# Reading the interface of a minibinder against an anti-sigma factor antagonist

The starting design is a 63-residue minibinder that lays its second and third helices, and the loop between them, against a mostly helical surface of an anti-sigma factor antagonist from Actinoplanes.

Target sequence: MHVVSTPIYEIDSDVSPAGVLRVRLAGDFDMSVATELSESLVASARTPGVDRVVVDLEHTKFLDSHGLAALIAGFDAAVQEGRSFTVANAHGMVRQVLDITGLAEVLIAP

Starting design: MVEFIKEGHKKYPDNEELKKQIEIFLDLYDLIEERGVKNPKLLNFLFRFGMRLVKEIEELDNN

The predicted pose of the binder on its target:
């Protein structure tokens, strides 16, 4: 059988000894992956032993409203656990949408 | 505010930037409402985003 679906996105994470969970998002995040992204970010926010979640957007080319909603879900879950949730390395169109919506003020550390 | 923004969405279909921002706002509003979000940073963000859109629609209405 030769039906191979090349992934258009990846979600990878690692935890530092200081309790920082870095979640790296690569590729395009639209409606088709929004539920998986939301579930992953909420789960990351609730990970035992984690004090801080940092979502690394360096390799994220596109986020639509569904991707933004997933970030909001992760942020809300983290606050409920008494943890911080920020994004890092947003650039290009992703940074632009965070700025124009005002979400950068919520998600990007001062 | 939300109904006013929905009316603006219908009224200015050729304004692609406004249309995109309205669609984002409405999607995020629905998420925040459905989840019962009480976080003041998120509620304030949504309110400010919505009020900016109201002002943009009002300016278009007056031109």
């Amino acid at each position: 059988m030769h039906v191979v679906s090349t992934p258009i996105y990846e979600i990878d994470s690692d935890v530092s000894p200081a309790g920082v969970l870095r979640v790296r998002l690569a590729g395009d995040f639209d409606m088709s992956v929004a539920t998986e992204l939301s579930e992953s970010l909420v789960a990351s926010a609730r990970t035992p032993g984690v004090d801080r979640v940092v979502v690394d957007l360096e390799h994220t080319k596109f986020l639509d409203s569904h991707g933004l909603a997933a970030l909001i879900a992760g942020f809300d879950a983290a606050v409920q656990e008494g943890r911080s949730f920020t994004v890092a390395n947003a650039h290009g169109m992703v940074r632009q949408v965070l700025d124009i919506t005002g979400l950068a003020e919520v998600l990007i550390a001062p | 505010m939300v109904e006013f923004i929905k009316e603006g969405h219908k009224k200015y279909p050729d304004n692609e930037e406004l249309k995109k921002q309205i669609e984002i706002f409405l999607d995020l509003y629905d998420l925040i409402e459905e989840r019962g979000v009480k976080n003041p940073k998120l509620l304030n963000f949504l309110f400010r985003f919505g009020m900016r859109l109201v002002k943009e629609i009002e300016e278009l209405d007056n031109n």

Binder helix 2 rests L28 and L31 around target A69 and I72, and its R35 forms a salt bridge with target D76. On helix 3, L42 meets target I72, F75 and D76, while F45, F49 and R52 cover the stretch around target T101. All structures and outcomes here are computed predictions, not measurements.

Each mutant is made from the best design so far, called the parent, and its edits carry forward only if it outranks that parent.

## 1. I24→L and R52→A

Would the I24→L, R52→A mutant outcompete the parent for the target?

No, it is predicted to lose. L24 keeps the contact with target S65 and adds T101, but alanine cannot replace R52's hydrogen bond to the target's I100 backbone. Binder L28 and L31 also slip off target I72. Either loss could explain the decline.

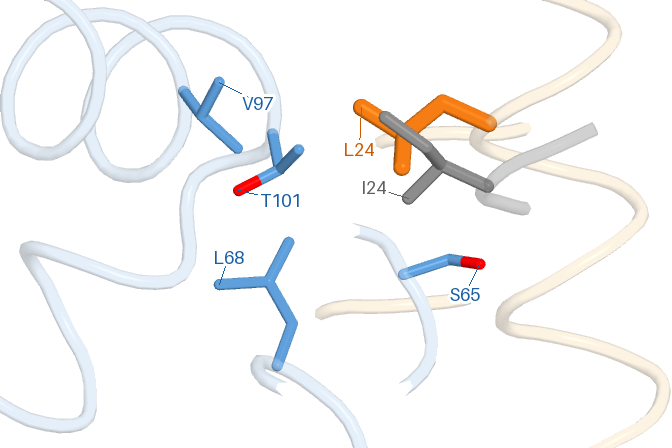
I24→L near target S65 and T101, with the old side chain gray, the new one orange and target residues blue. Only one of the repeated predictions is pictured each time, with dashes for its possible hydrogen bonds; the discussion ignores those that don't recur across predictions.

## 2. L31→K and R52→M

What do L31→K and R52→M do to affinity for the target?

They lower predicted affinity sharply. In the parent, L31 lies against target A69 and I72, and R52 bonds to the target backbone. The mutant cannot be placed reliably. A charge on a nonpolar patch and the removal of a hydrogen-bond donor are both plausible causes.

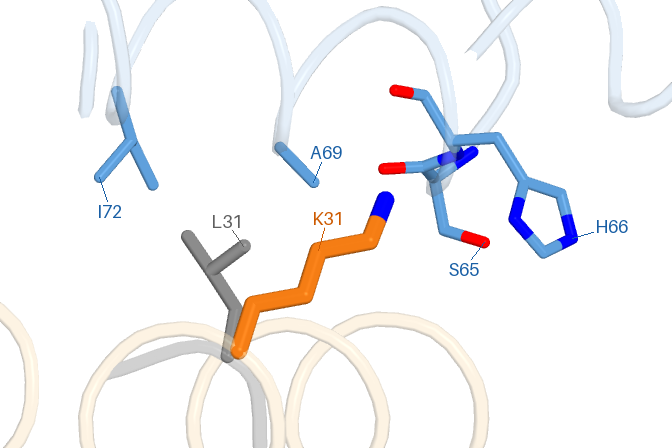
L31→K, overlaid on the parent's pose, beside target H66, A69 and I72.

## 3. F49→T and R52→V

Is binding enhanced by F49→T with R52→V?

No, modelled binding is greatly diminished. The parent's F49 touches target T101 and its R52 bonds to target I100, whereas the mutant has no dependable docked arrangement. Two short, branched side chains on helix 3 may be unable to cover this edge of the site.

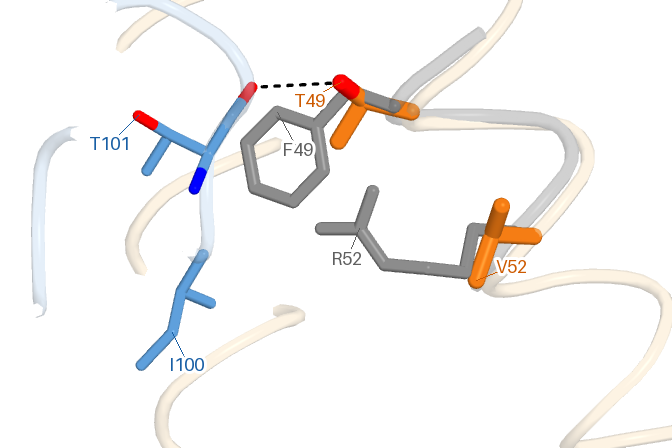
F49→T and R52→V beside target I100 and T101.

## 4. F45→S and F49→Q

Should we expect F45→S and F49→Q to boost binding?

No, expect a steep decline. The parent's two rings together cover target T101, G102, L103 and V106. With serine and glutamine, the binder's position becomes uncertain. This particular pair seems a poor substitute, though there are no reliable new contacts to show why.

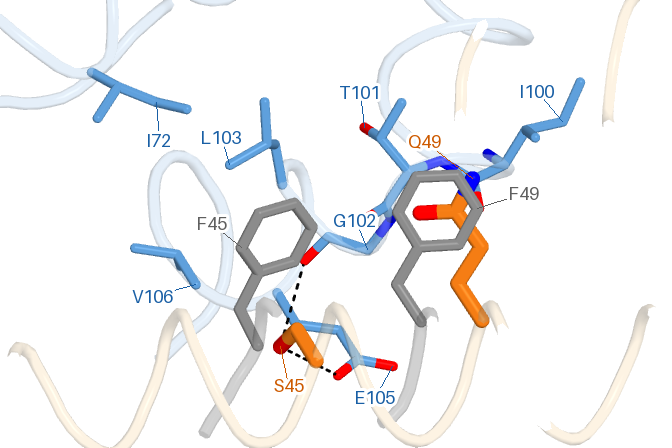
F45→S and F49→Q near target T101, G102, L103 and V106.

## 5. L28→V and K41→M

Do L28→V and K41→M reduce how well the binder holds the target?

Yes, the predicted hold is reduced. L28 spans target L68, A69 and I72, but the shorter valine reaches only I72. M41 settles onto target F75 and V106, which lysine only grazes. The lost packing on helix 2 probably outweighs that gain.

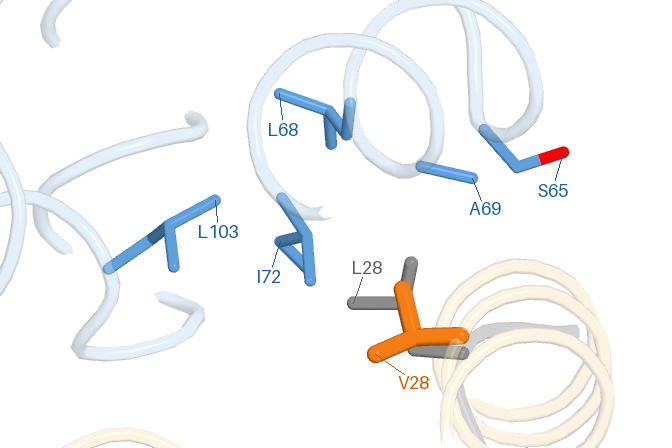
L28→V facing target L68, A69 and I72.

## 6. R35→F and N39→I

Would a mutant with R35→F and N39→I beat the parent to the target?

No, it is predicted to lose by a wide margin. The parent's R35 pairs with target D76, and its loop residue N39 skims target F75, D76 and V79. No trustworthy pose emerges for the mutant. Two hydrophobic replacements may leave the target's aspartate short of polar partners.

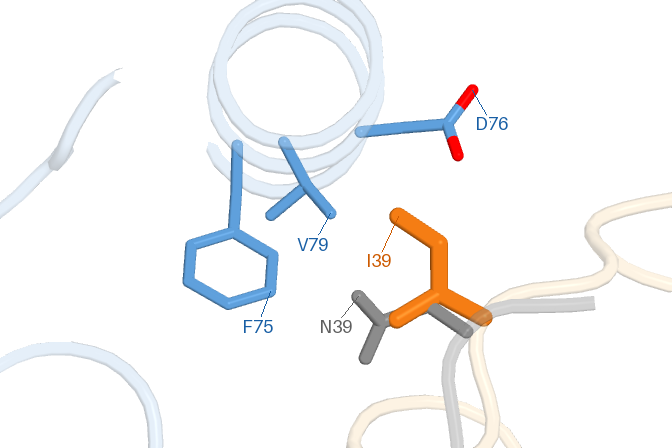
N39→I near target F75, D76 and V79.

## 7. Q21→V and K41→V

What happens to affinity with Q21→V and K41→V?

Predicted affinity stays about the same, so the parent is kept. V21 touches target I100 as glutamine does, and V41 turns a glancing contact with target F75 and V106 into a closer one. In this combination, the extra nonpolar contact brings no evident benefit.

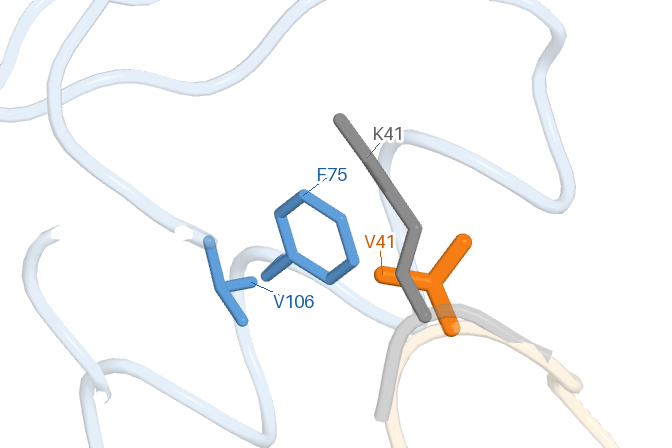
K41→V beside target F75 and V106.

## 8. D27→Q and L42→M

Do D27→Q and L42→M enhance binding?

No, computed binding is diminished. Q27 preserves the hydrogen bond to target S65. M42 still meets target I72 and F75 but trades D76 for L103, and binder I24 leaves target S65. Flexible methionine may fit less well, although its effect cannot be separated from that of Q27.

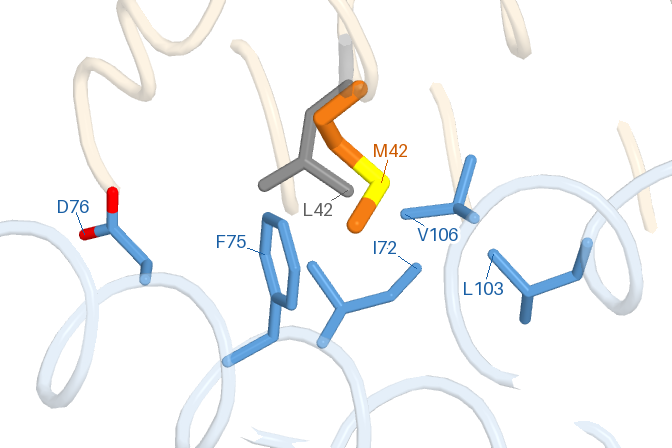
L42→M among target I72, F75, D76 and L103.

## 9. Q21→K and L42→I

Is a boost in binding to be expected from Q21→K and L42→I?

Yes, a boost is predicted, and this mutant becomes the parent. Both positions keep their partners: target I100 for K21, and target I72, F75 and D76 for I42. Nearby, binder N39 gains a hydrogen bond to target D76 and binder K41 closes onto target F75, while helix 2 gives up some packing on target S65 and I72. Isoleucine branches nearer the backbone than leucine and may seat helix 3 differently, but neither edit can be credited alone.

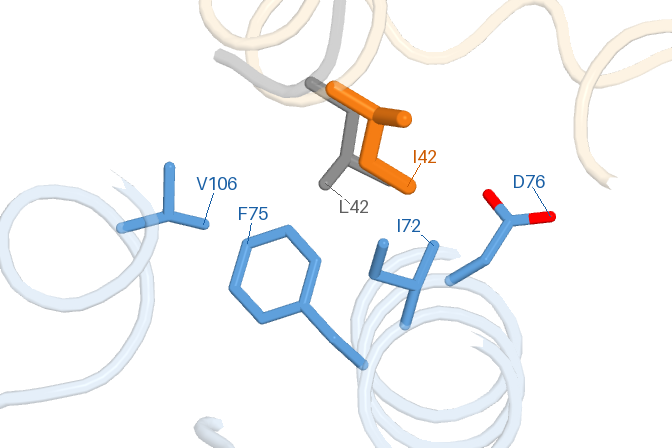
L42→I against target I72, F75 and D76.

## 10. I24→Y and I42→Q

Would I24→Y with I42→Q outcompete the parent?

No, it is expected to fall far behind. The parent's I24 lightly brushes target S65, L68, V97 and T101, and its I42 rests on target I72, F75 and D76. The mutant finds no convincing placement. Tyrosine may crowd the first site, and polar glutamine may suit the second poorly.

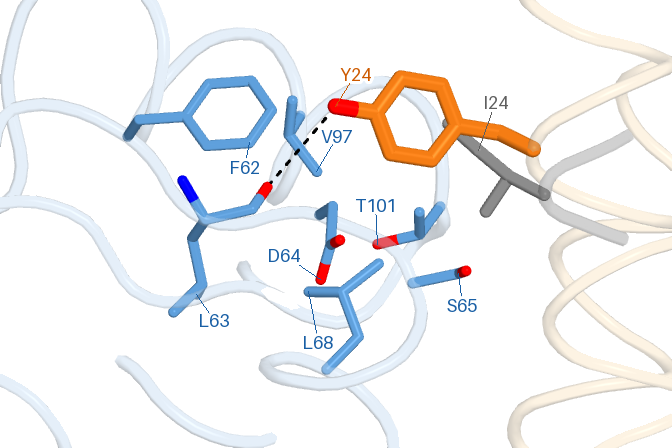
I24→Y near target S65, L68, V97 and T101.

## 11. I24→L and I42→F

How does affinity respond to I24→L and I42→F?

It is predicted to drop a long way. L24 contacts target S65 and T101, while F42 leaves target D76 and extends to L103 and V106. Binder F45 shifts from target G102 and V106 toward I72. The new ring may be displacing its neighbor, so reaching more residues need not mean fitting better.

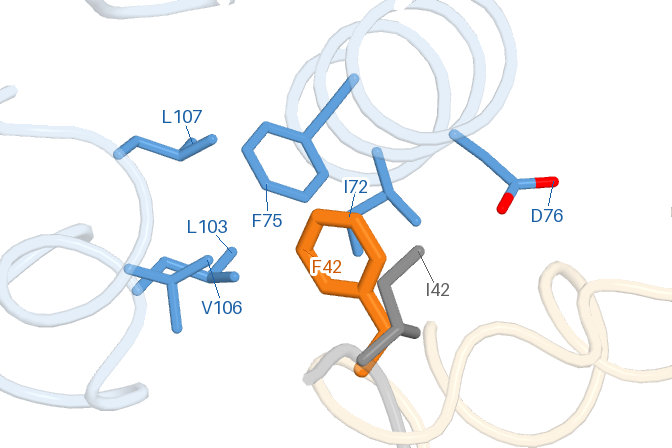
I42→F among target I72, F75, L103 and V106.

## 12. F45→N and F49→S

Is binding enhanced in the F45→N, F49→S mutant?

No, modelled binding is essentially unaltered, and the parent stays. N45 keeps target G102 and V106 but loses T101 and L103. S49 still touches target T101 and adds a hydrogen bond to its backbone. Binder I24 also gains contacts as binder D27 lets go of target S65. These gains may offset the missing rings. Mutant 4 fares much worse with another polar pair, though from a different parent.

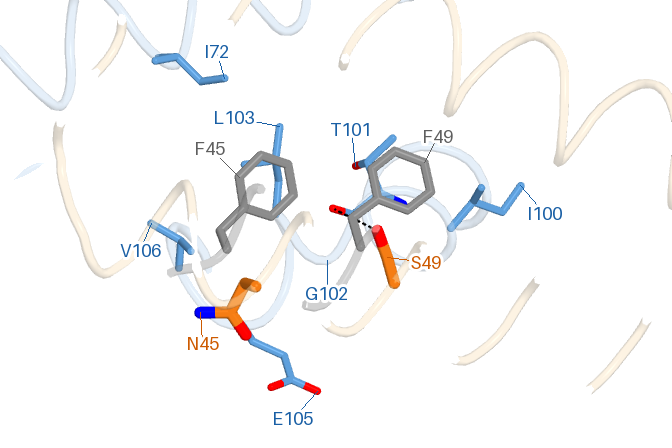
F45→N and F49→S near target T101, G102 and V106.

## 13. L31→S and V37→I

Should L31→S and V37→I be expected to boost binding?

Yes, stronger binding is predicted, and both edits pass into the new parent. S31 gives up leucine's packing on target H66 and A69, keeping only a faint touch on A69. In the loop, I37 lies against target D76, which valine hardly reaches. Binder I24 and L28 regain target S65 and I72 respectively, although binder N39 loses its bond to target D76. A smaller residue at 31 may let helix 2 settle, or the larger loop residue may supply the gain.

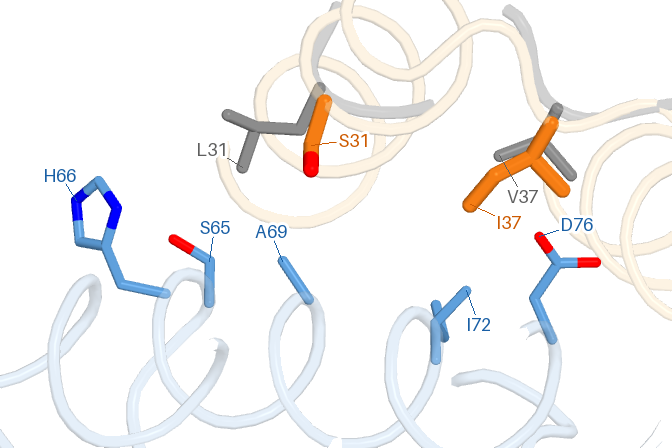
L31→S and V37→I near target H66, A69, I72 and D76.

## 14. K21→V and I37→H

Does the binder hold the target less well with K21→V and I37→H?

Yes, the computed hold is weaker. V21 keeps the contact with target I100. H37 adds a hydrogen bond to target D76 and touches A73, which binder R35 vacates. Binder N39 also bonds to target D76 again, so the contacts do not readily explain the decline.

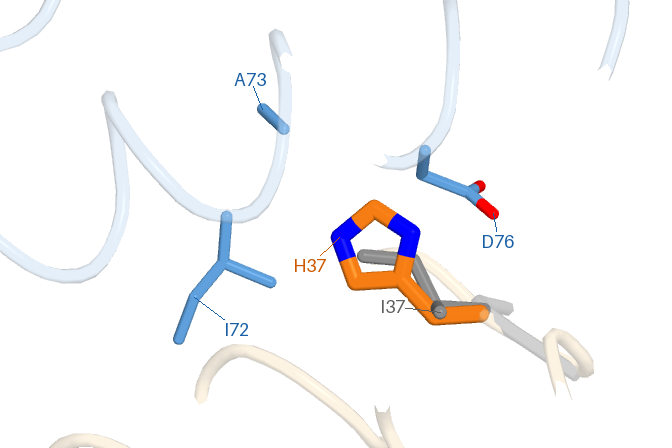
I37→H beside target I72, A73 and D76.

## 15. E16→P and N39→S

Would the E16→P, N39→S mutant win the target from the parent?

Plausibly not; they look evenly matched in prediction, and the parent remains. Binder position 16 has no lasting target contact either way, and S39 skims target F75, D76 and V79 just as asparagine does. Binder I42 loses target D76 with no apparent net cost.

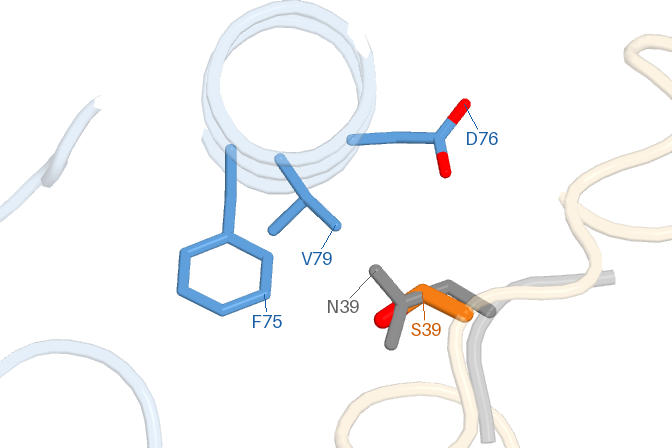
N39→S near target F75, D76 and V79.

## 16. R35→H and F45→G

What effect do R35→H and F45→G have on affinity?

They greatly lower the modelled affinity. In this parent R35 hydrogen-bonds to target S38 and touches A73, and histidine does neither. Glycine gives up nearly all of F45's coverage of target T101, G102, L103 and V106, and may also loosen helix 3.

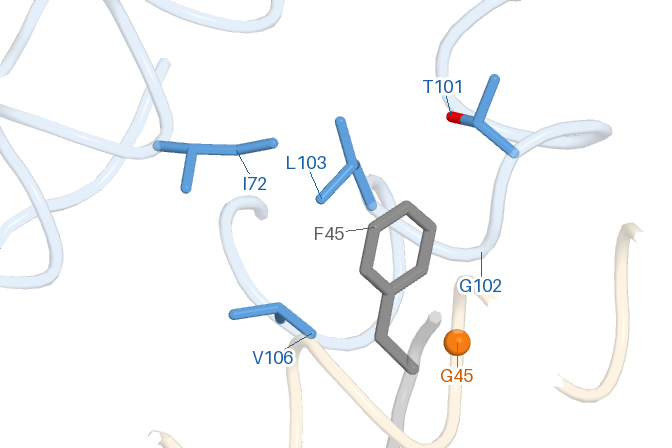
F45→G opposite target T101, G102, L103 and V106.

## 17. I42→M and R52→A

Does combining I42→M with R52→A enhance binding?

No, predicted binding is diminished. M42 moves off target D76 toward L103 and V106, and A52 loses arginine's hydrogen bonds to the backbone of target I100 and T101. Both replacements also appear in earlier losing mutants, so either may contribute.

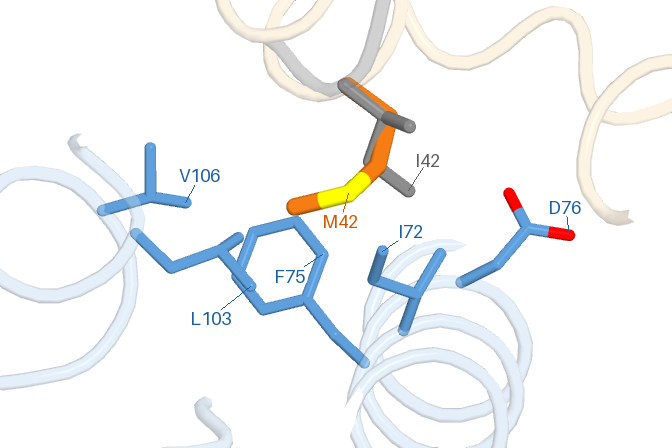
I42→M among target I72, F75, D76, L103 and V106.

## 18. R35→H and F45→V

Should we expect tighter binding from R35→H and F45→V?

No, expect a decline. H35 again loses target S38 and A73, while V45 retains target G102 and L103 but misses T101 and V106. Mutant 16 differs only at position 45 and falls further, so valine appears preferable to glycine, perhaps because it preserves some packing.

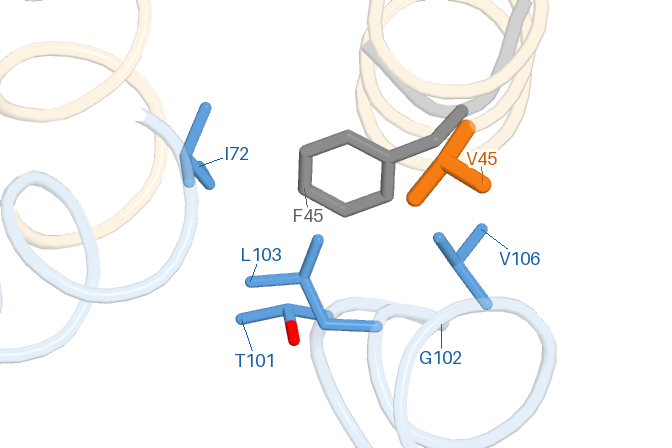
F45→V opposite target T101, G102, L103 and V106.

## What this target wants from a binder

The best design is mutant 13, which carries Q21→K, L31→S, V37→I and L42→I and is predicted to bind far better than the start.

Final design: MVEFIKEGHKKYPDNEELKKKIEIFLDLYDSIEERGIKNPKILNFLFRFGMRLVKEIEELDNN

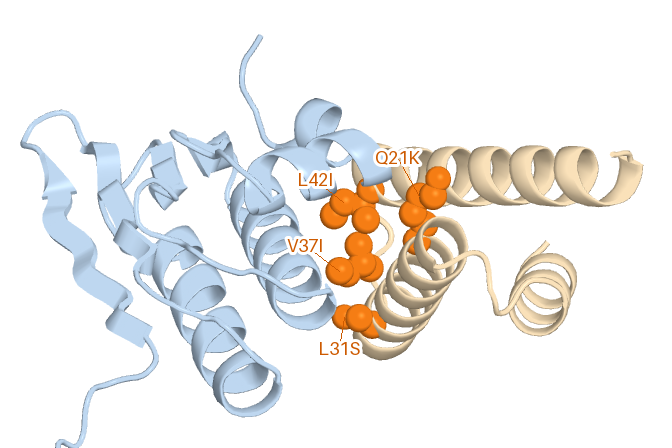
The final complex, with the target pale blue, the binder pale orange and side chains that differ from the start as orange spheres.

The predictions favor a well-fitted aliphatic center: leucine at binder position 28 against target L68, A69 and I72, and isoleucine at 42 against target I72, F75 and D76. Beside it, they favor a small serine at 31 together with isoleucine at 37. Phenylalanines at 45 and 49 cover the region around target T101, although asparagine and serine together do about as well.

Polar contacts border this center. Binder D27 bonds to target S65, and binder R48 pairs with target E105. Arginines at 35 and 52 reach target S38 and the target's I100–T101 backbone respectively, and every mutant that replaces either ranks lower. Binder positions 16, 21 and 41 seem more tolerant.

The predictions disfavor valine at 28, lysine at 31, histidine at 37, glycine at 45, and methionine, phenylalanine or glutamine at 42. Because the edits come in pairs, these preferences are mostly inferences from combinations.